The target was the lysozyme inhibitor LprI-like N-terminal domain-containing protein from Rhodobacterales.

Target sequence: MRLPLILAACLATAPALAQEVKFFPDATLDCMEKQRLPGADDTCIGESARACFQRMKNPMNSDIAACMGKESEYWKGRMDAAYDRMLELAAEADDDFAKTAKSKDIPFTLTEDLAIQQQKWAEWREIRCAVEAMMRRGTPYTMTAAANCTMKRMGEQALFLESAVTYMETK

Starting minibinder sequence: NEEAKEIIKGMSPTAAIVFEAFVEEVKEQGSTTEDDIDTIVDLIMFLNEDSGNNSVTKEQLKRAIKLLL

Structure prediction before any mutation:
Amino acid sequence: MRLPLILAACLATAPALAQEVKFFPDATLDCMEKQRLPGADDTCIGESARACFQRMKNPMNSDIAACMGKESEYWKGRMDAAYDRMLELAAEADDDFAKTAKSKDIPFTLTEDLAIQQQKWAEWREIRCAVEAMMRRGTPYTMTAAANCTMKRMGEQALFLESAVTYMETK
Amino acid sequence: NEEAKEIIKGMSPTAAIVFEAFVEEVKEQGSTTEDDIDTIVDLIMFLNEDSGNNSVTKEQLKRAIKLLL
């Protein structure tokens, strides 16, 4: 003759859902495995960013831009690795050229020009992507235009430097 | 807000336009979460650092966002 008033109704409320940006490069890698033509790998830039935000429920424009930012970080990692490898290959090639009589008349090196190219590319990309975003100021597309431009340009530069490494290693 | 303006001046043009657009999106939506702020701050820091600009920290960015909201 006593009701056990067990308040079993106090199950823990779920915490507010955090909509994490989860990025995996798998869609980019799968796309690139299917390409058969030189230079067609550029069409695969953006595939992992798309997979990232398609995984989300009702992504905000900031979520879409963040997915593109994660793919940009992925491409930056590949770009930096290929650039470092190109510096090694360029140093070897410049040392070999320095042993030739022609080197006395030619004041340029591959190492120096590679460094100048990379710096000028980064400066150009920054302004190019600012212009693409600013064209869309006041619209829902401003953040995604900036992030998409950055992702595309980094992917293109990464693929260029990787192609250059392949050439230098197999020539 | 003058503090926010000084933080924005420390950004690359691309990072600054992303910052502006995010603040506008949050004002339009009426709310945001700390996770959304952290996510966009990571993108803005990536864009800013890649341009060789190191004058803005994550903490300054978070504060600037919150001041303008």
């Amino acid at each position: 003759m006593r009701l056990p008033l067990i308040l079993a109704a106090c199950l823990a409320t779920a915490p507010a859902l955090a909509q994490e940006v989860k990025f995996f490069p798998d869609a980019t890698l799968d796309c690139m495995e299917k390409q058969r033509l030189p230079g067609a790998d550029d069409t695969c830039i953006g595939e992992s960013a798309r997979a990232c935000f398609q995984r989300m429920k009702n992504p905000m424009n900031s979520d879409i831009a963040a997915c593109m930012g994660k793919e940009s970080e992925y491409w930056k990692g590949r770009m930096d690795a290929a650039y470092d490898r190109m510096l090694e290959l360029a140093a070897e090639a410049d040392d070999d050229f320095a042993k030739t009589a022609k080197s006395k008349d030619i004041p340029f090196t591959l190492t120096e020009d590679l460094a100048i190219q990379q710096q000028k590319w980064a400066e150009w990309r920054e302004i190019r992507c600012a212009v693409e975003a600013m064209m869309r100021r006041g619209t829902p597309y401003t953040m995604t235009a900036a992030a998409n431009c950055t992702m595309k340009r980094m992917g293109e530069q990464a693929l260029f430097l990787e192609s250059a490494v392949t050439y230098m290693e197999t020539k | 807000n003058e503090e926010a303006k000084e933080i924005i001046k420390g950004m690359s043009p691309t990072a600054a336009i992303v910052f502006e657009a995010f603040v506008e999106e949050v004002k339009e939506q009426g709310s945001t979460t700390e996770d959304d702020i952290d996510t966009i701050v990571d993108l803005i820091m990536f864009l800013n650092e890649d341009s060789g600009n190191n004058s803005v920290t994550k903490e300054q960015l978070k504060r600037a966002i919150k001041l303008l909201l």

All structures and outcomes reflect a prediction model's view of the interface, and none was measured in a laboratory.

The first variant carried F46N, in the binder's third helix, and ranked about level with the start. Phenylalanine had lain against target S72, E73, K76 and M154, whereas asparagine reached only E73, forming a hydrogen bond that may have offset the lost packing. Binder D50 also gave up its salt bridges for a backbone hydrogen bond to target R125. The starting design remained the incumbent.

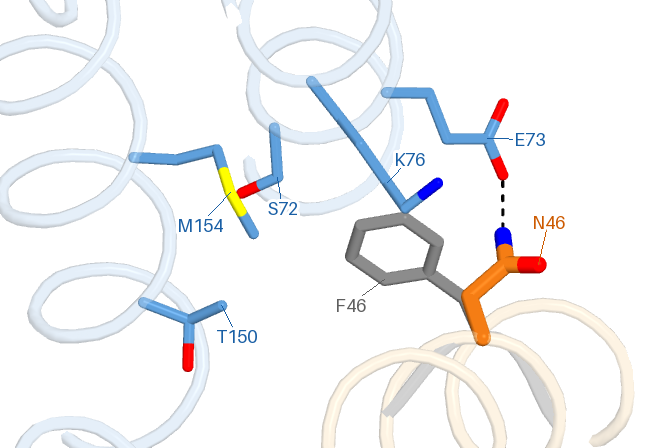
F46N, with the old side chain in gray, the new one in orange, and target S72, E73, K76 and M154 in blue. The close-ups each come from a single predicted structure, whose polar contacts are dashed; only those that persist from model to model count as bonds in the text.

With D50S, one turn along that helix, computed binding went up. Aspartate had formed salt bridges with target K76 and R125 and touched M154; serine instead made a backbone hydrogen bond to R125. Those charge pairs may not have repaid the cost of stripping water from a carboxylate. D50S was carried forward.

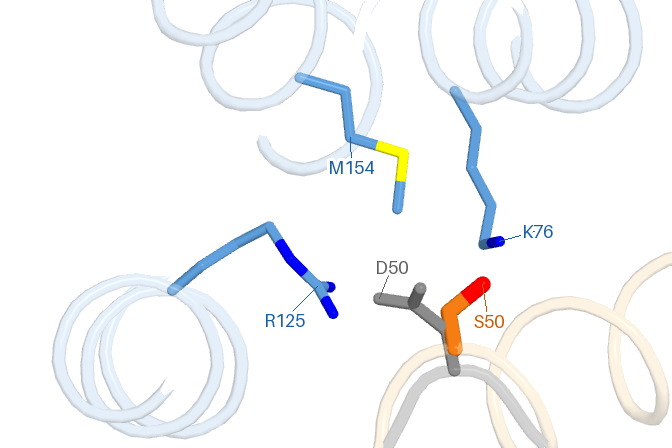
The D50S edit beside target K76, R125 and M154.

The variant combining I17Q and E20W, in the second helix, was predicted to bind more weakly than the incumbent. Glutamine kept isoleucine's contacts with target A133 and M134 but not with R137 or T142. Tryptophan lost glutamate's salt bridge to target R137 and found no lasting partner. Either reduced nonpolar packing or the missing charge pair could have been responsible.

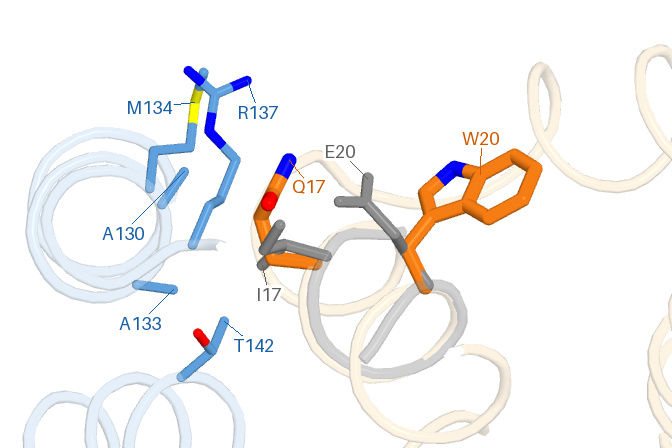
I17Q and E20W, shown with target A133, M134, R137 and T142.

Pairing E25N in the second helix with F46K in the third sent computed binding sharply down. Asparagine lost glutamate's hydrogen bond to target N61 and only grazed M143. Lysine touched target E73 without forming a salt bridge, and abandoned the ring's contacts with S72, K76 and M154. Both sites lost interactions, so the decline could not be assigned to one edit.

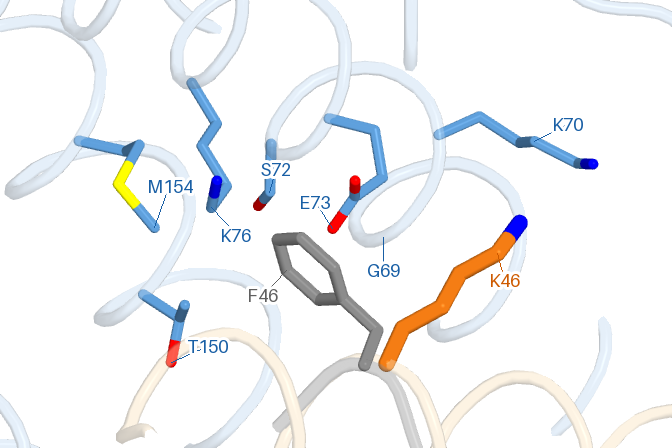
Close-up of F46K with target S72, E73, K76 and M154.

F46S, made alone, ranked lower than the incumbent. Serine hydrogen-bonded to target E73 but did not reach S72, K76 or M154, suggesting that the ring's broad coverage mattered. Asparagine had made similar contacts without a penalty, although in a binder that still had D50; the contacts at position 46 did not explain the difference.

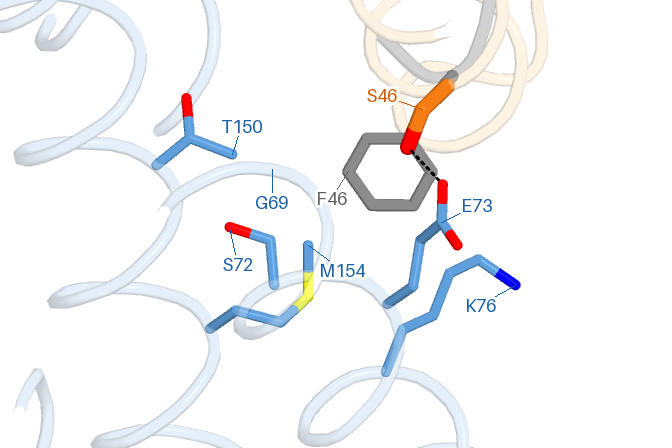
F46S opposite target S72, E73, K76 and M154.

Q29K, in the second helix, left computed binding essentially unchanged. Glutamine had only brushed target M60, while lysine rested against it, and binder V18 gained contact with target M143. The extra packing apparently counted for little, and the edit was not kept.

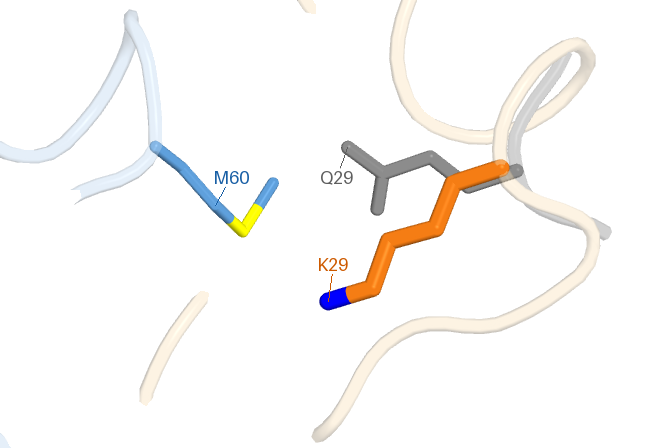
The Q29K edit next to target M60.

The S12T variant, altered in the loop before the second helix, was expected to be a stronger binder. Like serine, threonine touched target E126 and hydrogen-bonded to it, while binder P13 and S51 lost contact with that residue. The contacts did not explain the gain, though the branched side chain may have steadied the loop while preserving the hydroxyl. This variant became the incumbent.

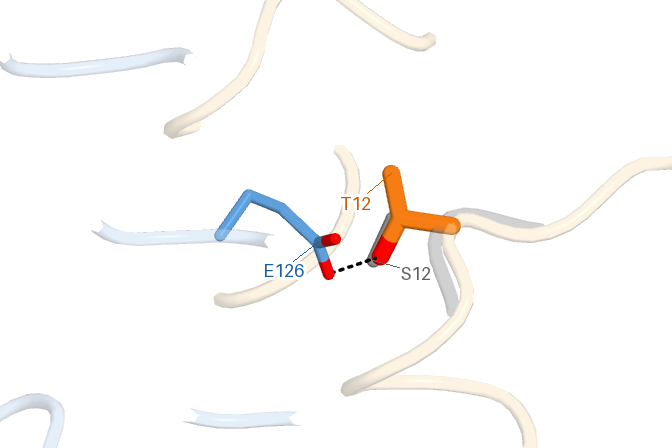
S12T alongside target E126.

T14R and A15F, introduced together near the start of the second helix, lowered computed binding. Binder T14 had hydrogen-bonded to the side chain of target E126 and the backbone of E126 and A130. Arginine merely lay against target I127 and A130, and phenylalanine, replacing an alanine that had skimmed E126, made no consistent contact. The binder shifted, and its T12 lost hold of target E126. Either bulky residue might have disrupted this close polar fit.

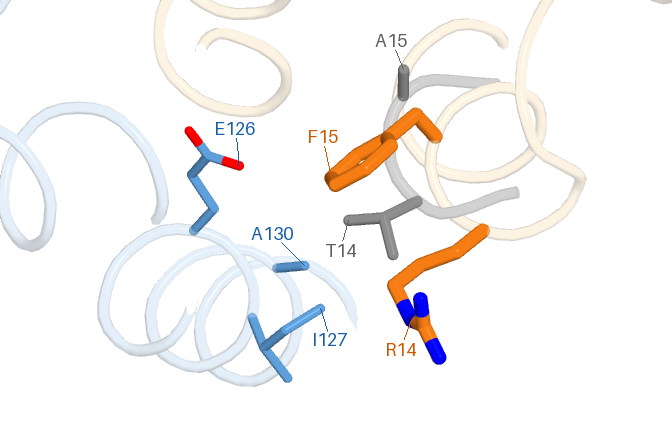
T14R and A15F near target E126, I127 and A130, with the old binder superimposed on the new pose.

A variant with D36Q in the third helix and L61V in the fourth was predicted to bind more tightly. Aspartate had sat near the similarly negative target D63, whereas neutral glutamine hydrogen-bonded to target S62. Binder position 61 had no persistent target contact before or after. Relief of charge repulsion was thus a plausible cause, although neither edit was tested alone. Both were carried forward.

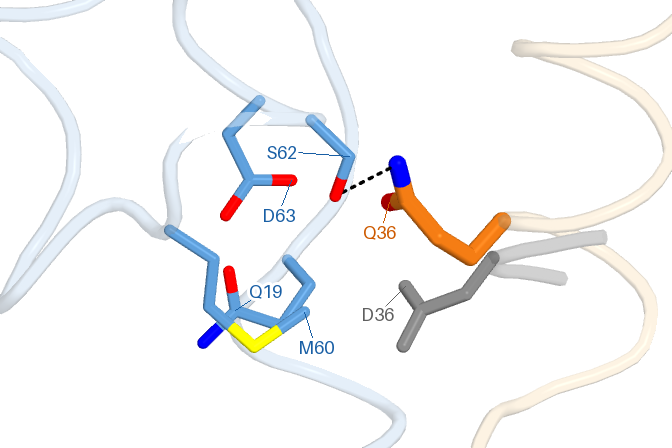
D36Q, shown with target Q19, M60, S62 and D63.

F46I ranked far below the new incumbent. Isoleucine retained contact with target E73 but lost S72, K76 and M154. Hydrophobicity alone therefore seemed insufficient: a shorter, branched side chain probably could not span the surface that the flat ring covered, which included methionine and the long lysine side chain.

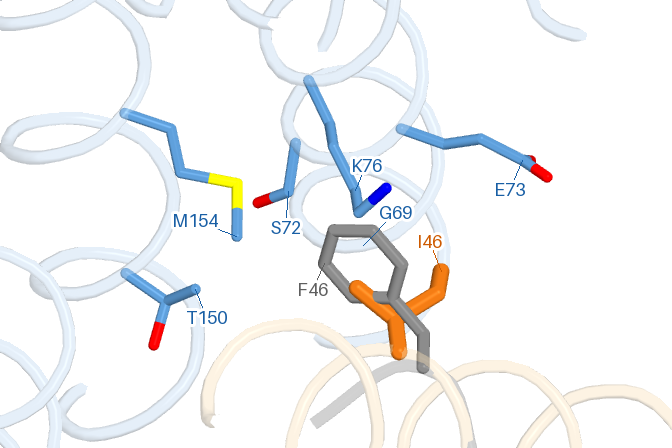
The F46I edit facing target S72, E73, K76 and M154.

With T14Y, computed binding fell steeply. Tyrosine touched target C129 and A146 and hydrogen-bonded to T150 and the A146 backbone, but threonine's bonds to target E126 and A130 disappeared. So did the bond from binder T12 to target E126. The new interactions apparently could not replace the compact network that a small hydroxyl residue supported at the start of the helix.

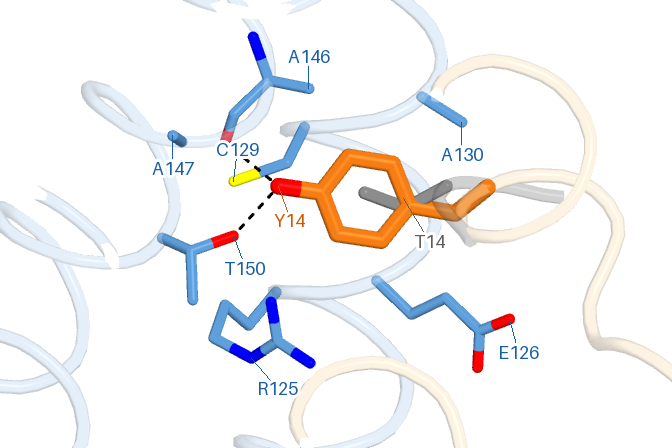
T14Y among target E126, C129, A130, A146 and T150.

Together, A15L in the second helix and F46M in the third gave what was expected to be a weaker binder. Leucine, like alanine, scarcely reached target E126. Methionine kept contact with target S72 and E73 and added T150, but lost K76 and M154. The salt bridge between binder E20 and target R137 also disappeared. A flexible chain may have substituted poorly for the ring, though an effect of A15L could not be excluded.

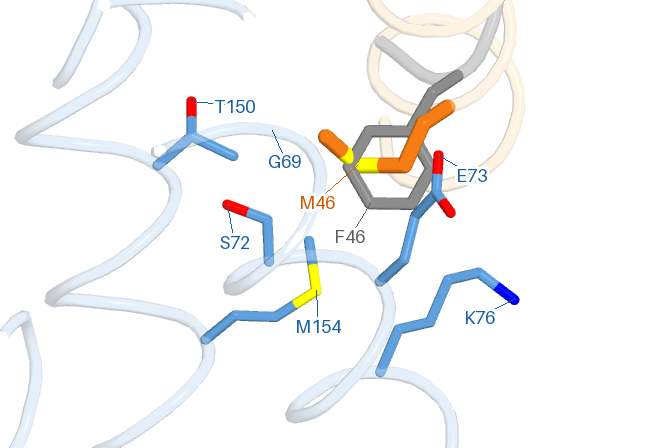
Close-up of F46M with target S72, E73, K76, T150 and M154.

The T14E and F46E combination was predicted to bind much more weakly. Binder E14 gained a salt bridge to target R125 and a hydrogen bond to T150, but lost threonine's bonds to E126 and A130. Binder E46 exchanged the ring's packing for a hydrogen bond to the backbone of target E73. Each edit also placed negative charge near a target glutamate, so either or both could have contributed.

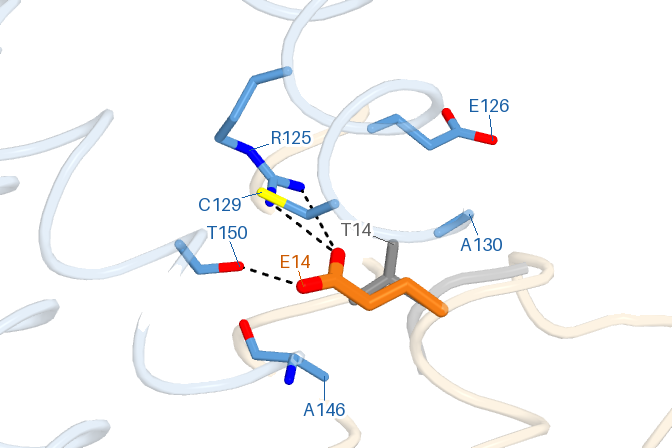
T14E beside target R125, E126, A130 and T150.

V18L in the second helix, with L43I in the third, ranked lower than the incumbent. Binder L18 kept valine's contact with target M143 and added A146, while position 43 moved from target A65 to A66. Elsewhere, binder S50 lost its backbone hydrogen bond to target R125, and binder T14 its packing against target A130. These chemically conservative edits may have disturbed the fit through shape, but their effects were not separated.

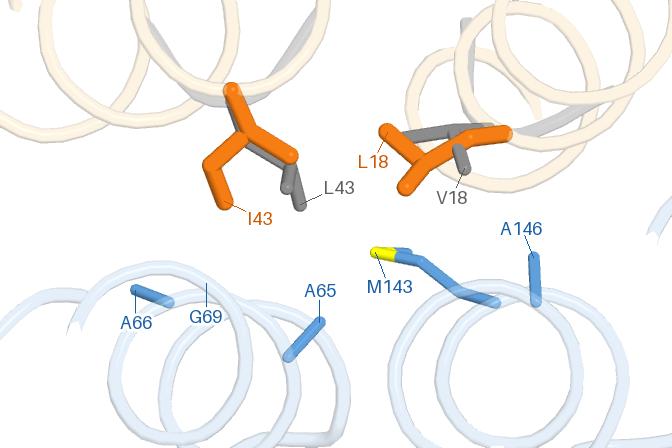
V18L and L43I, shown with target A65, A66, M143 and A146.

A21S, in the second helix, made no appreciable difference to the ranking. Alanine had nestled against target T142 and M143; serine kept the M143 contact and hydrogen-bonded to T142. That bond may have been balanced by lost packing nearby, including that of binder I17 against target T142. The incumbent was retained.

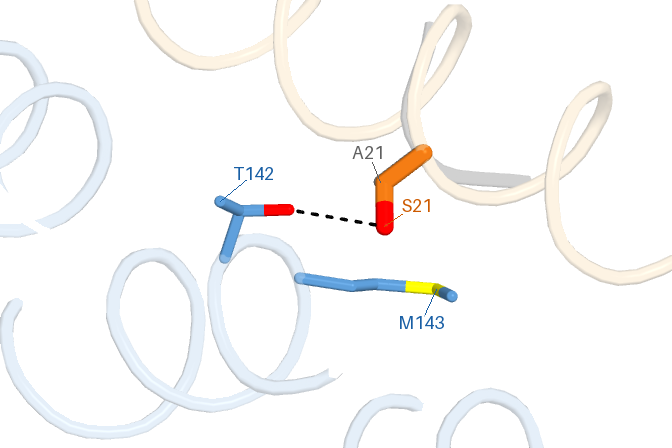
The A21S edit next to target T142 and M143.

With E25R, farther along the same helix, computed binding went down. Glutamate had lain against target M60 and S62, hydrogen-bonding to the backbone of N61 and S62 and to the S62 side chain. Arginine made only glancing contact with target M143, and binder Q36 lost its bond to target S62. A carboxylate can accept hydrogen bonds from backbone amides, whereas arginine's side chain cannot, which probably explained the decline.

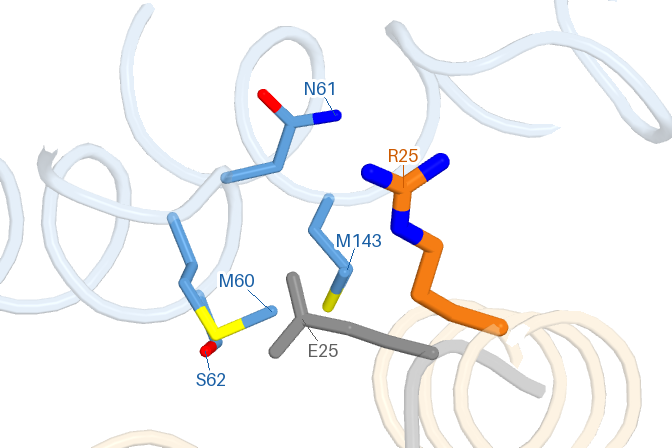
Close-up of E25R with target M60, N61, S62 and M143.

The best design overall carried S12T, D36Q, D50S and L61V. It ranked far higher than the start, and its interface was predicted with confidence.

Final sequence: NEEAKEIIKGMTPTAAIVFEAFVEEVKEQGSTTEDQIDTIVDLIMFLNESSGNNSVTKEQVKRAIKLLL

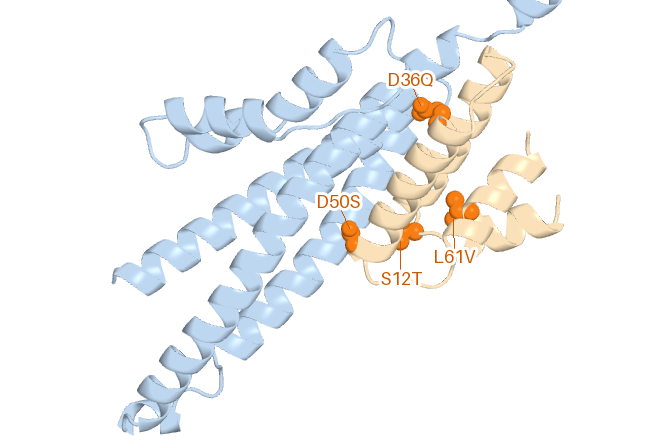
The whole final complex, with the target in pale blue, the binder in pale orange, and side chains that differ from the start as orange spheres.

The predictions favored a binder that presented its second and third helices to this target, with small hydroxyl-bearing residues beside target E126. Threonine was preferred at binder positions 12 and 14, and every variant with a large or charged residue at 14 ranked lower. At binder position 46, nothing improved on phenylalanine spanning target S72, E73, K76 and M154; only asparagine, tested while D50 was present, held level. Binder position 25 favored a hydrogen-bond acceptor with glutamate's reach toward target N61 and S62.

Neutral polar residues were favored over aspartate at binder position 50 and, on the evidence of a paired edit, at position 36 near target D63. Paired edits also supported keeping the nonpolar binder residues I17, V18 and L43, along with E20 opposite target R137, while binder positions 21 and 29 tolerated serine and lysine, respectively. The predictions argued against crowding the start of the second helix, placing like charges together, and trading a well-fitted ring or hydrogen-bond network for scattered new contacts.